Engineer: The target is a DUF1858 domain-containing protein from Eubacteriales, possibly just one domain of it. Its site is mostly helical and mixes hydrophobic side chains with several lysines.

Target sequence: MKFNSRTKATEIMNEYPWLLDELIKVDGRFKAAKSPVGKIMLKNATVADICKFAKVDEGTLLENLEKFVKDHENK

Starting antibody Fv: VH: QVQLVQSGAEVKKPGASVKVSCKAFGYTLTDYVIHWVRQAPGQGLEWVGWIIPDDGETNYAQKFQGRVTMTRDTSISTAYMELSRLRSDDTAVYYCARLSFIGKQIDIWGQGTMVTVSS VL: DIQMTQSPSSVSASVGDRVTIACRASESIHPYLNWYQQRPGKAPQLLIYAADNLESGVPSRFSGSGSGTDFTLTINSLQPEDFATYYCQQIGEETFTFGGGTKLEIK

Here is the predicted structure of the unmutated complex.
Amino acid sequence: MKFNSRTKATEIMNEYPWLLDELIKVDGRFKAAKSPVGKIMLKNATVADICKFAKVDEGTLLENLEKFVKDHENK
Amino acid sequence: QVQLVQSGAEVKKPGASVKVSCKAFGYTLTDYVIHWVRQAPGQGLEWVGWIIPDDGETNYAQKFQGRVTMTRDTSISTAYMELSRLRSDDTAVYYCARLSFIGKQIDIWGQGTMVTVSS
Amino acid sequence: DIQMTQSPSSVSASVGDRVTIACRASESIHPYLNWYQQRPGKAPQLLIYAADNLESGVPSRFSGSGSGTDFTLTINSLQPEDFATYYCQQIGEETFTFGGGTKLEIK
């Protein structure tokens, strides 16, 4: 799928259930997605919301999401 | 109007239990973590525990483990905190609060419930 | 549980001053730290979430910063309504822990 700032976290996690674990490997800040606050927040969060909460650069996250999906699909 | 409304003040004897209610208005209870925080007179804020109202999952501060139970009834948009085997040092104002980092008004606190434990 | 150490416990300052308040976590928690203001007889109110994001309606004279274990709340140009007690809280783990508080008093 195509990723942008308005893409919902639930859309990403439903399409690519493996992707959160890959993100955690490169940036431990994504571990909070498994916390009680993270579980509630992600029900309605966009990429933009995640980046604001976790203090992650949006452009970097979007590039990593596209790269991880491309690399996974080429295997 | 979004708010949390708590039950009224309680006076209890040592050894008793107290159950404080926290009713949500103007939003969907299951969309937010509810946490409970207490403040003894002249003291700081002390976290008691949280509940995820959607599934009822809870976690409590170590100090309260075994004495506190947090529950909810989603049909009436209400969370509860019950504290048992009360001691005089449990005298405090007990707050419920929600946390969210998405949408309007990320932080909402109840008005507080004074619980006084005295012989 | 993660311990939160807040300093100073109190500070005296004048209207117009710049004040900083520190909070240290026993483990790395960045960016999952909130700052609260509590006026006497009132429930706490969120000022800053996720280390440096202002809550809606909070004046821009408040700012937060920090990384890892060390965080600060800064108030530029104190106003009369800013004399209150301030608390940090960590929220990135299975527990939520408050610092001991900092009382900001008029000099």

Analyst: The structures and outcomes we discuss come from a structural model, so they are plausible predictions that remain unverified. H: and L: mark the binder's heavy and light chains, each numbered sequentially, and target residues have no prefix. Each trial is compared with the reference, the best design so far.

Engineer: What does H:serine 100 to valine do in CDR-H3?

Analyst: It underperforms the starting design in silico. The serine has no stable contact with the target, and with valine the binder cannot be placed confidently. A branched side chain may disturb the loop's shape.

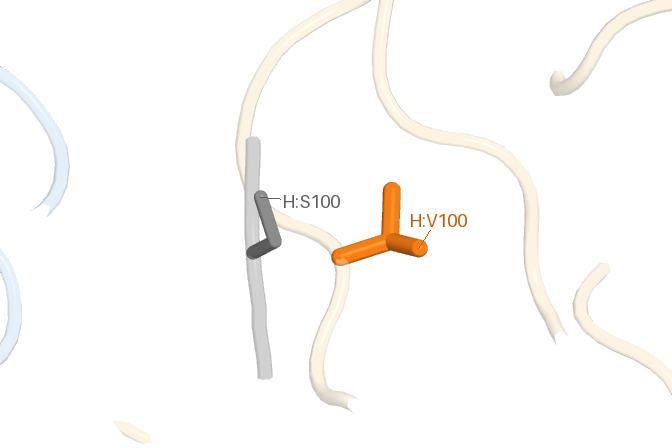
H:serine 100 to valine, with the old side chain gray and the new one orange; target residues, blue in close-ups, are too distant to appear here. In every panel, a dashed line is a polar contact in that particular model; the discussion ignores those that don't recur across predictions.

Engineer: And L:aspartate 52 to asparagine, in CDR-L2?

Analyst: The two come out about level, so the reference stays. A salt bridge with Lys55 fades to a glancing contact, while H:Leu99 gains contact with Val37. Either that bridge is dispensable or the new packing offsets its loss.

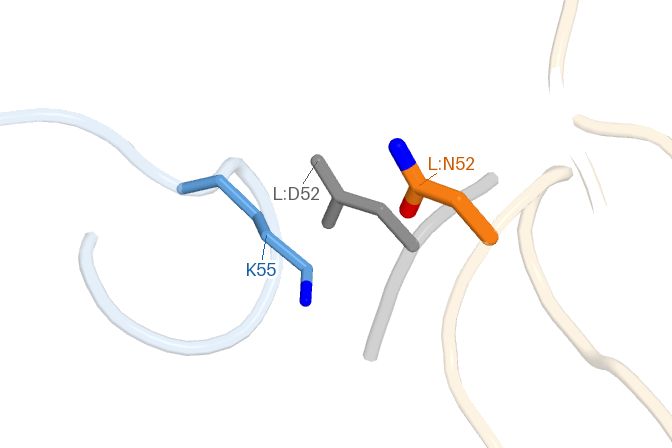
L:aspartate 52 to asparagine, beside target Lys55.

Engineer: What about H:phenylalanine 101 to serine, in CDR-H3?

Analyst: This outperforms in silico and becomes the reference. The ring lay against Val37 and Phe53, whereas the serine meets Met41, as H:Leu99 now does too. Some contacts go, including a backbone hydrogen bond from H:Thr30 to Lys43, but removing bulk may let the loop settle against the methionine.

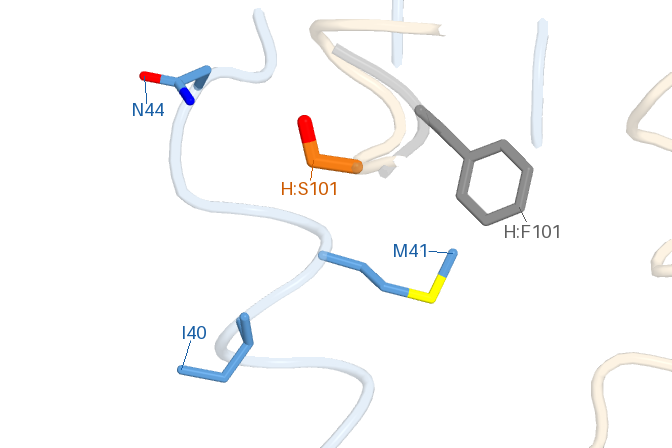
H:phenylalanine 101 to serine, with target Ile40, Met41 and Asn44.

Engineer: How does L:tyrosine 32 to serine fare in CDR-L1?

Analyst: It underperforms in the predictions. Tyrosine hydrogen-bonds to the Arg29 backbone and rests on Phe53 and Ala54. Serine keeps none of this, and the binder shifts, suggesting that this patch needs a large side chain.

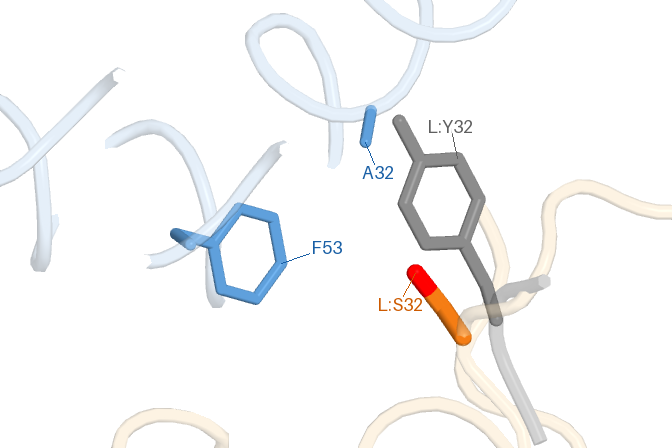
L:tyrosine 32 to serine, with target Ala32 and Phe53.

Engineer: And L:alanine 50 to methionine, in CDR-L2?

Analyst: In silico, that underperforms too. Alanine sits against Phe53 and makes a backbone hydrogen bond to Lys55. With methionine the binder moves and both contacts vanish, probably because the longer side chain lacks room.

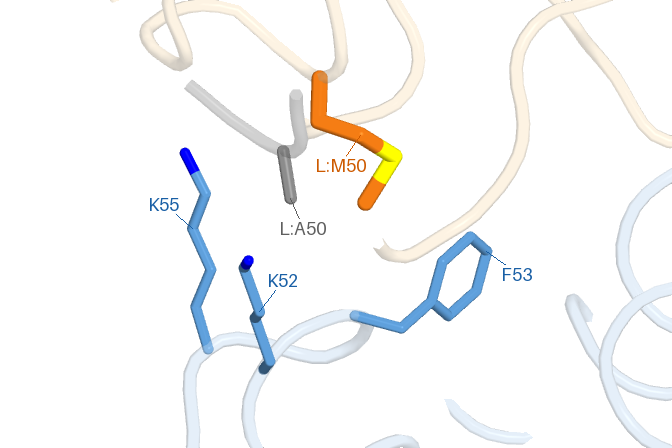
L:alanine 50 to methionine, with target Lys52, Phe53 and Lys55.

Engineer: What happens with H:isoleucine 52 to tyrosine, in CDR-H2?

Analyst: It underperforms by a wide computed margin. Isoleucine nestles against Pro36, Val37 and Ile40, while the tyrosine variant has no reliable placement on the target. This hydrophobic patch may not accommodate a bulky ring with a polar tip.

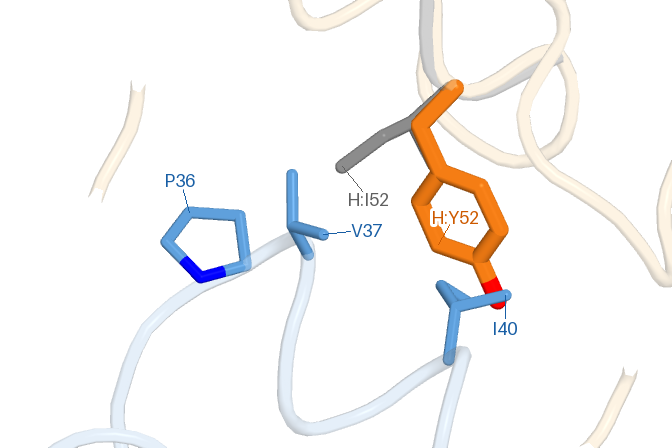
H:isoleucine 52 to tyrosine, with target Pro36, Val37 and Ile40.

Engineer: What about L:aspartate 52 to glutamate?

Analyst: The replacement underperforms in silico. The Lys55 salt bridge survives, but the binder repositions, and Met41 loses its packing with H:Leu99 and its backbone hydrogen bond with H:Ile102. Since asparagine is tolerated, length seems to matter more than charge here.

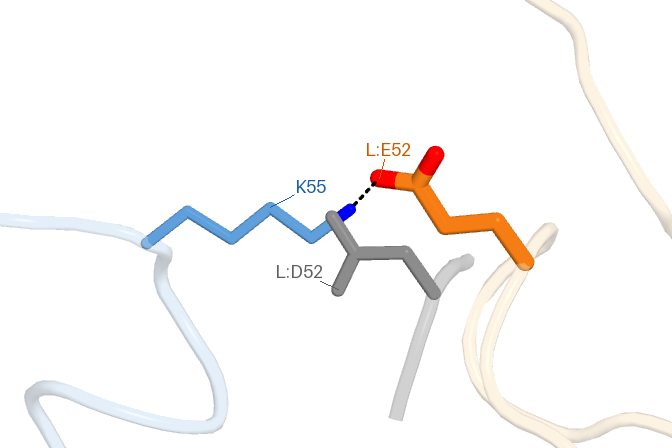
L:aspartate 52 to glutamate, beside target Lys55.

Engineer: And its neighbour, L:asparagine 53 to aspartate?

Analyst: That outperforms in silico and joins H:Ser101 in the reference. Asparagine leaned on the target's Lys52, whereas aspartate forms a salt bridge with Lys55, adding a complementary charge without adding length. The binder also shifts, and Lys43 trades H:Asp31 for H:Asp54 as its partner, so the benefit may not be purely local.

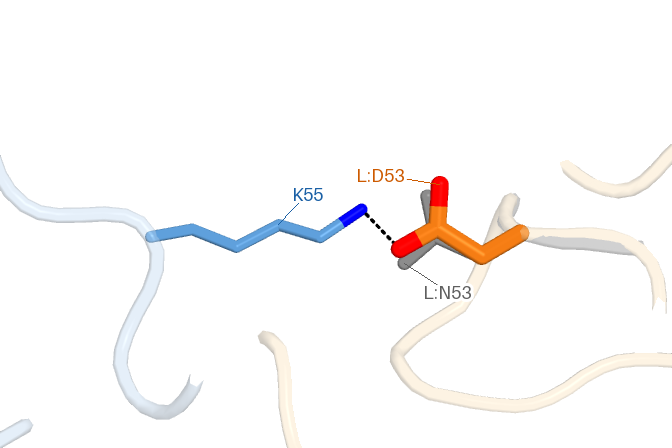
L:asparagine 53 to aspartate, beside target Lys55.

Engineer: How does H:aspartate 54 to glutamate do in CDR-H2?

Analyst: It roughly matches the reference and is not kept. Either acid pairs with Lys43, whose flexible side chain presumably absorbs the difference in reach.

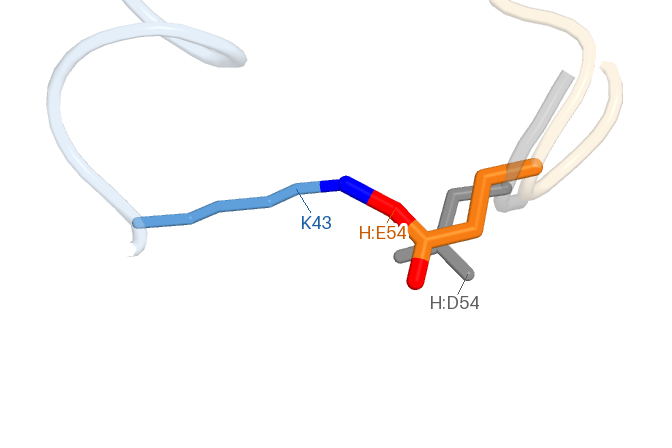
H:aspartate 54 to glutamate, beside target Lys43.

Engineer: And L:isoleucine 91 to aspartate, in CDR-L3?

Analyst: The model has it underperforming. Isoleucine grazes Ser35 and Val37, and aspartate grazes only Ser35. So small a contact change explains little, though an unpaired charge near a hydrophobic surface may be costly.

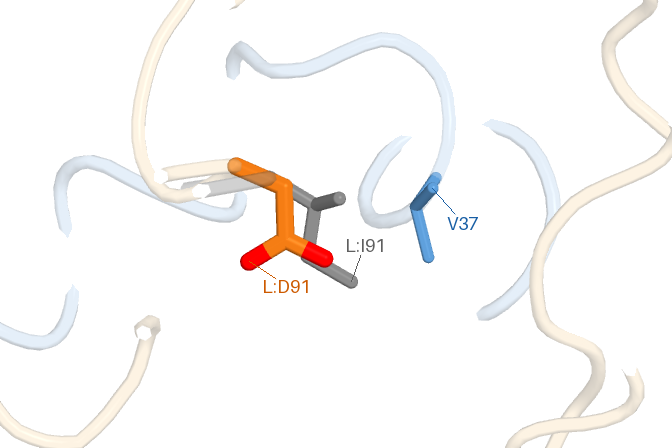
L:isoleucine 91 to aspartate, near target Val37.

Engineer: What comes of L:tyrosine 32 to tryptophan?

Analyst: It outperforms the reference in silico and is carried forward. Tryptophan keeps the hydrogen bond to the Arg29 backbone and the packing against Arg29, Ala32, Phe53 and Ala54. Nearby, L:Gly92 gains a backbone hydrogen bond with Ala32 and L:Glu94 meets Lys34, although L:Pro31 loses Arg29. The broader ring may fill this patch better, consistent with the opposite result for serine.

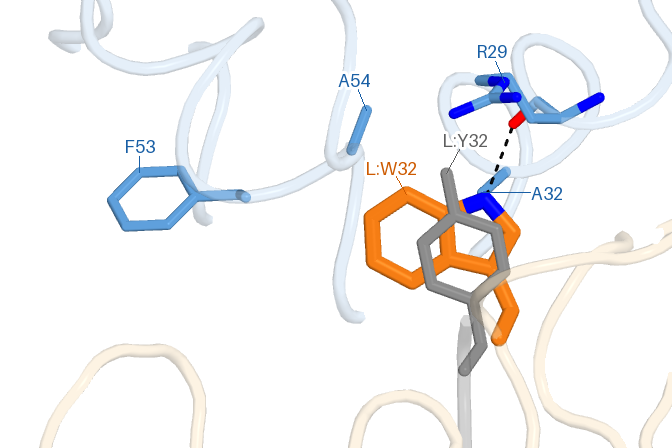
L:tyrosine 32 to tryptophan, with target Arg29, Ala32, Phe53 and Ala54.

Engineer: And L:proline 31 to serine, in the same loop?

Analyst: It underperforms heavily in silico. Proline lies against Ala54 and Lys55, but serine finds no lasting contact. The binder shifts, losing the hydrogen bonds of L:Trp32 and L:Gly92 and the salt bridge from L:Glu27 to Lys31. Proline's rigid ring likely holds the loop in position as well as providing packing.

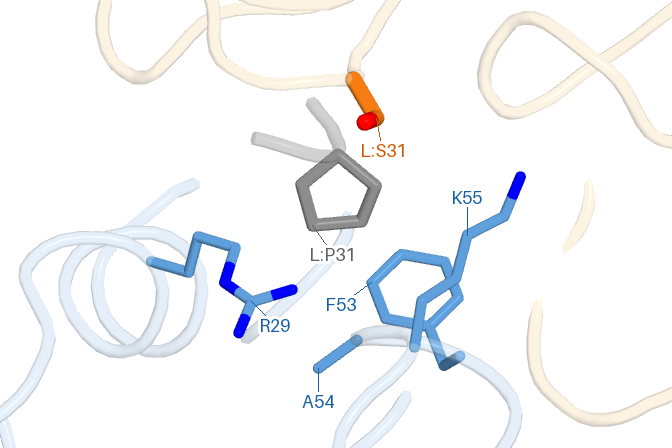
L:proline 31 to serine, with target Arg29, Phe53, Ala54 and Lys55.

Engineer: What does H:serine 100 to valine do on the current reference?

Analyst: Again it underperforms in the model. Serine brushes Val37, while valine brushes Met41. The binder moves, and the salt bridges from H:Asp54 to Lys43 and H:Glu57 to Lys39 break, though H:Asp31 picks up Lys43. An indirect effect on loop shape would fit both valine trials.

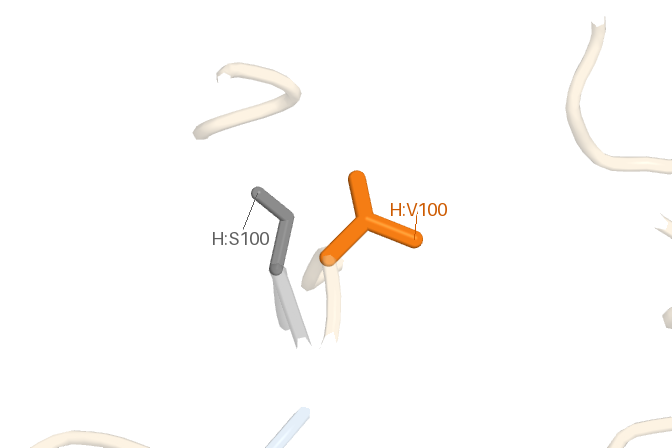
H:serine 100 to valine, with no target residue near enough to show.

Engineer: And H:aspartate 54 to glutamate on this reference?

Analyst: Once more there is no clear difference, so aspartate stays. Both side chains make the Lys43 salt bridge.

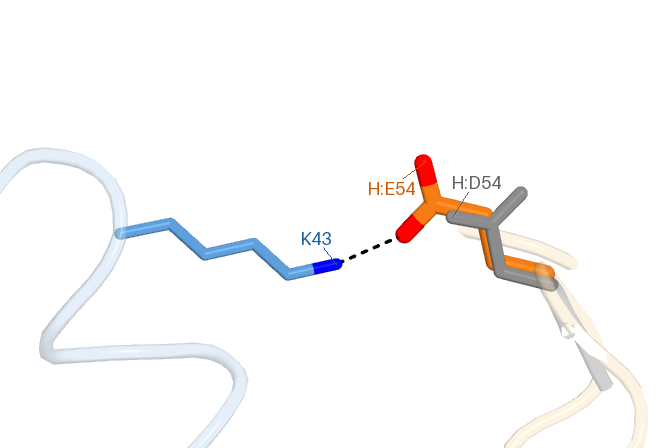
H:aspartate 54 to glutamate, with target Lys43.

Engineer: How about L:glutamate 93 to glutamine, in CDR-L3?

Analyst: That underperforms in silico. Glutamate rests against Lys31, while glutamine makes no consistent contact. The binder shifts, and H:Asp54 and H:Glu57 lose their salt bridges. Attraction to Lys31 may help orient the binder, even without a salt bridge from this position.

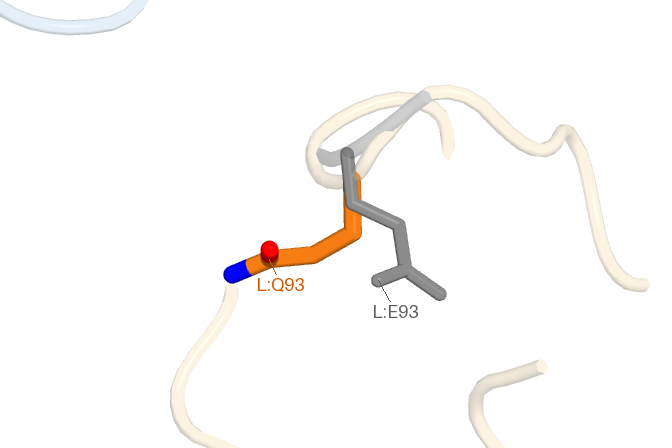
L:glutamate 93 to glutamine, with no target residue close enough to draw.

Engineer: Which design is best overall?

Analyst: The one combining H:Ser101, L:Asp53 and L:Trp32. It far outperforms the start in silico, and its interface is predicted with moderate confidence.

Its sequence: VH: QVQLVQSGAEVKKPGASVKVSCKAFGYTLTDYVIHWVRQAPGQGLEWVGWIIPDDGETNYAQKFQGRVTMTRDTSISTAYMELSRLRSDDTAVYYCARLSSIGKQIDIWGQGTMVTVSS VL: DIQMTQSPSSVSASVGDRVTIACRASESIHPWLNWYQQRPGKAPQLLIYAADDLESGVPSRFSGSGSGTDFTLTINSLQPEDFATYYCQQIGEETFTFGGGTKLEIK

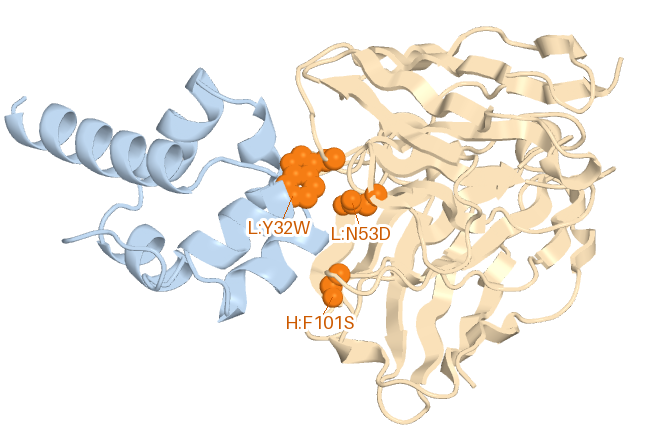
The final complex, with the target pale blue, the binder pale orange and the side chains that differ from the start as orange spheres.

Engineer: So what does this target want from a binder?

Analyst: The predictions favor close hydrophobic packing bordered by acids. On the light chain, that means a large aromatic at L:32 against Arg29, Ala32, Phe53 and Ala54, with proline at L:31 and a small residue at L:50. On the heavy chain, H:Val33, H:Trp50, H:Ile52 and H:Leu99 cover the Pro36 and Val37 patch, H:Ile102 meets Met41 and Phe53, and serine is preferred to phenylalanine at H:101.

The acids face lysines: L:Asp52 and L:Asp53 at Lys55, L:Glu27 and L:Glu93 at Lys31, H:Glu57 at Lys39, and either acid at H:54 for Lys43. The predictions disfavor extra bulk at L:50, H:52 or H:100, a longer acid at L:52, aspartate at L:91, serine at L:31 or L:32, and removing the charge at L:93.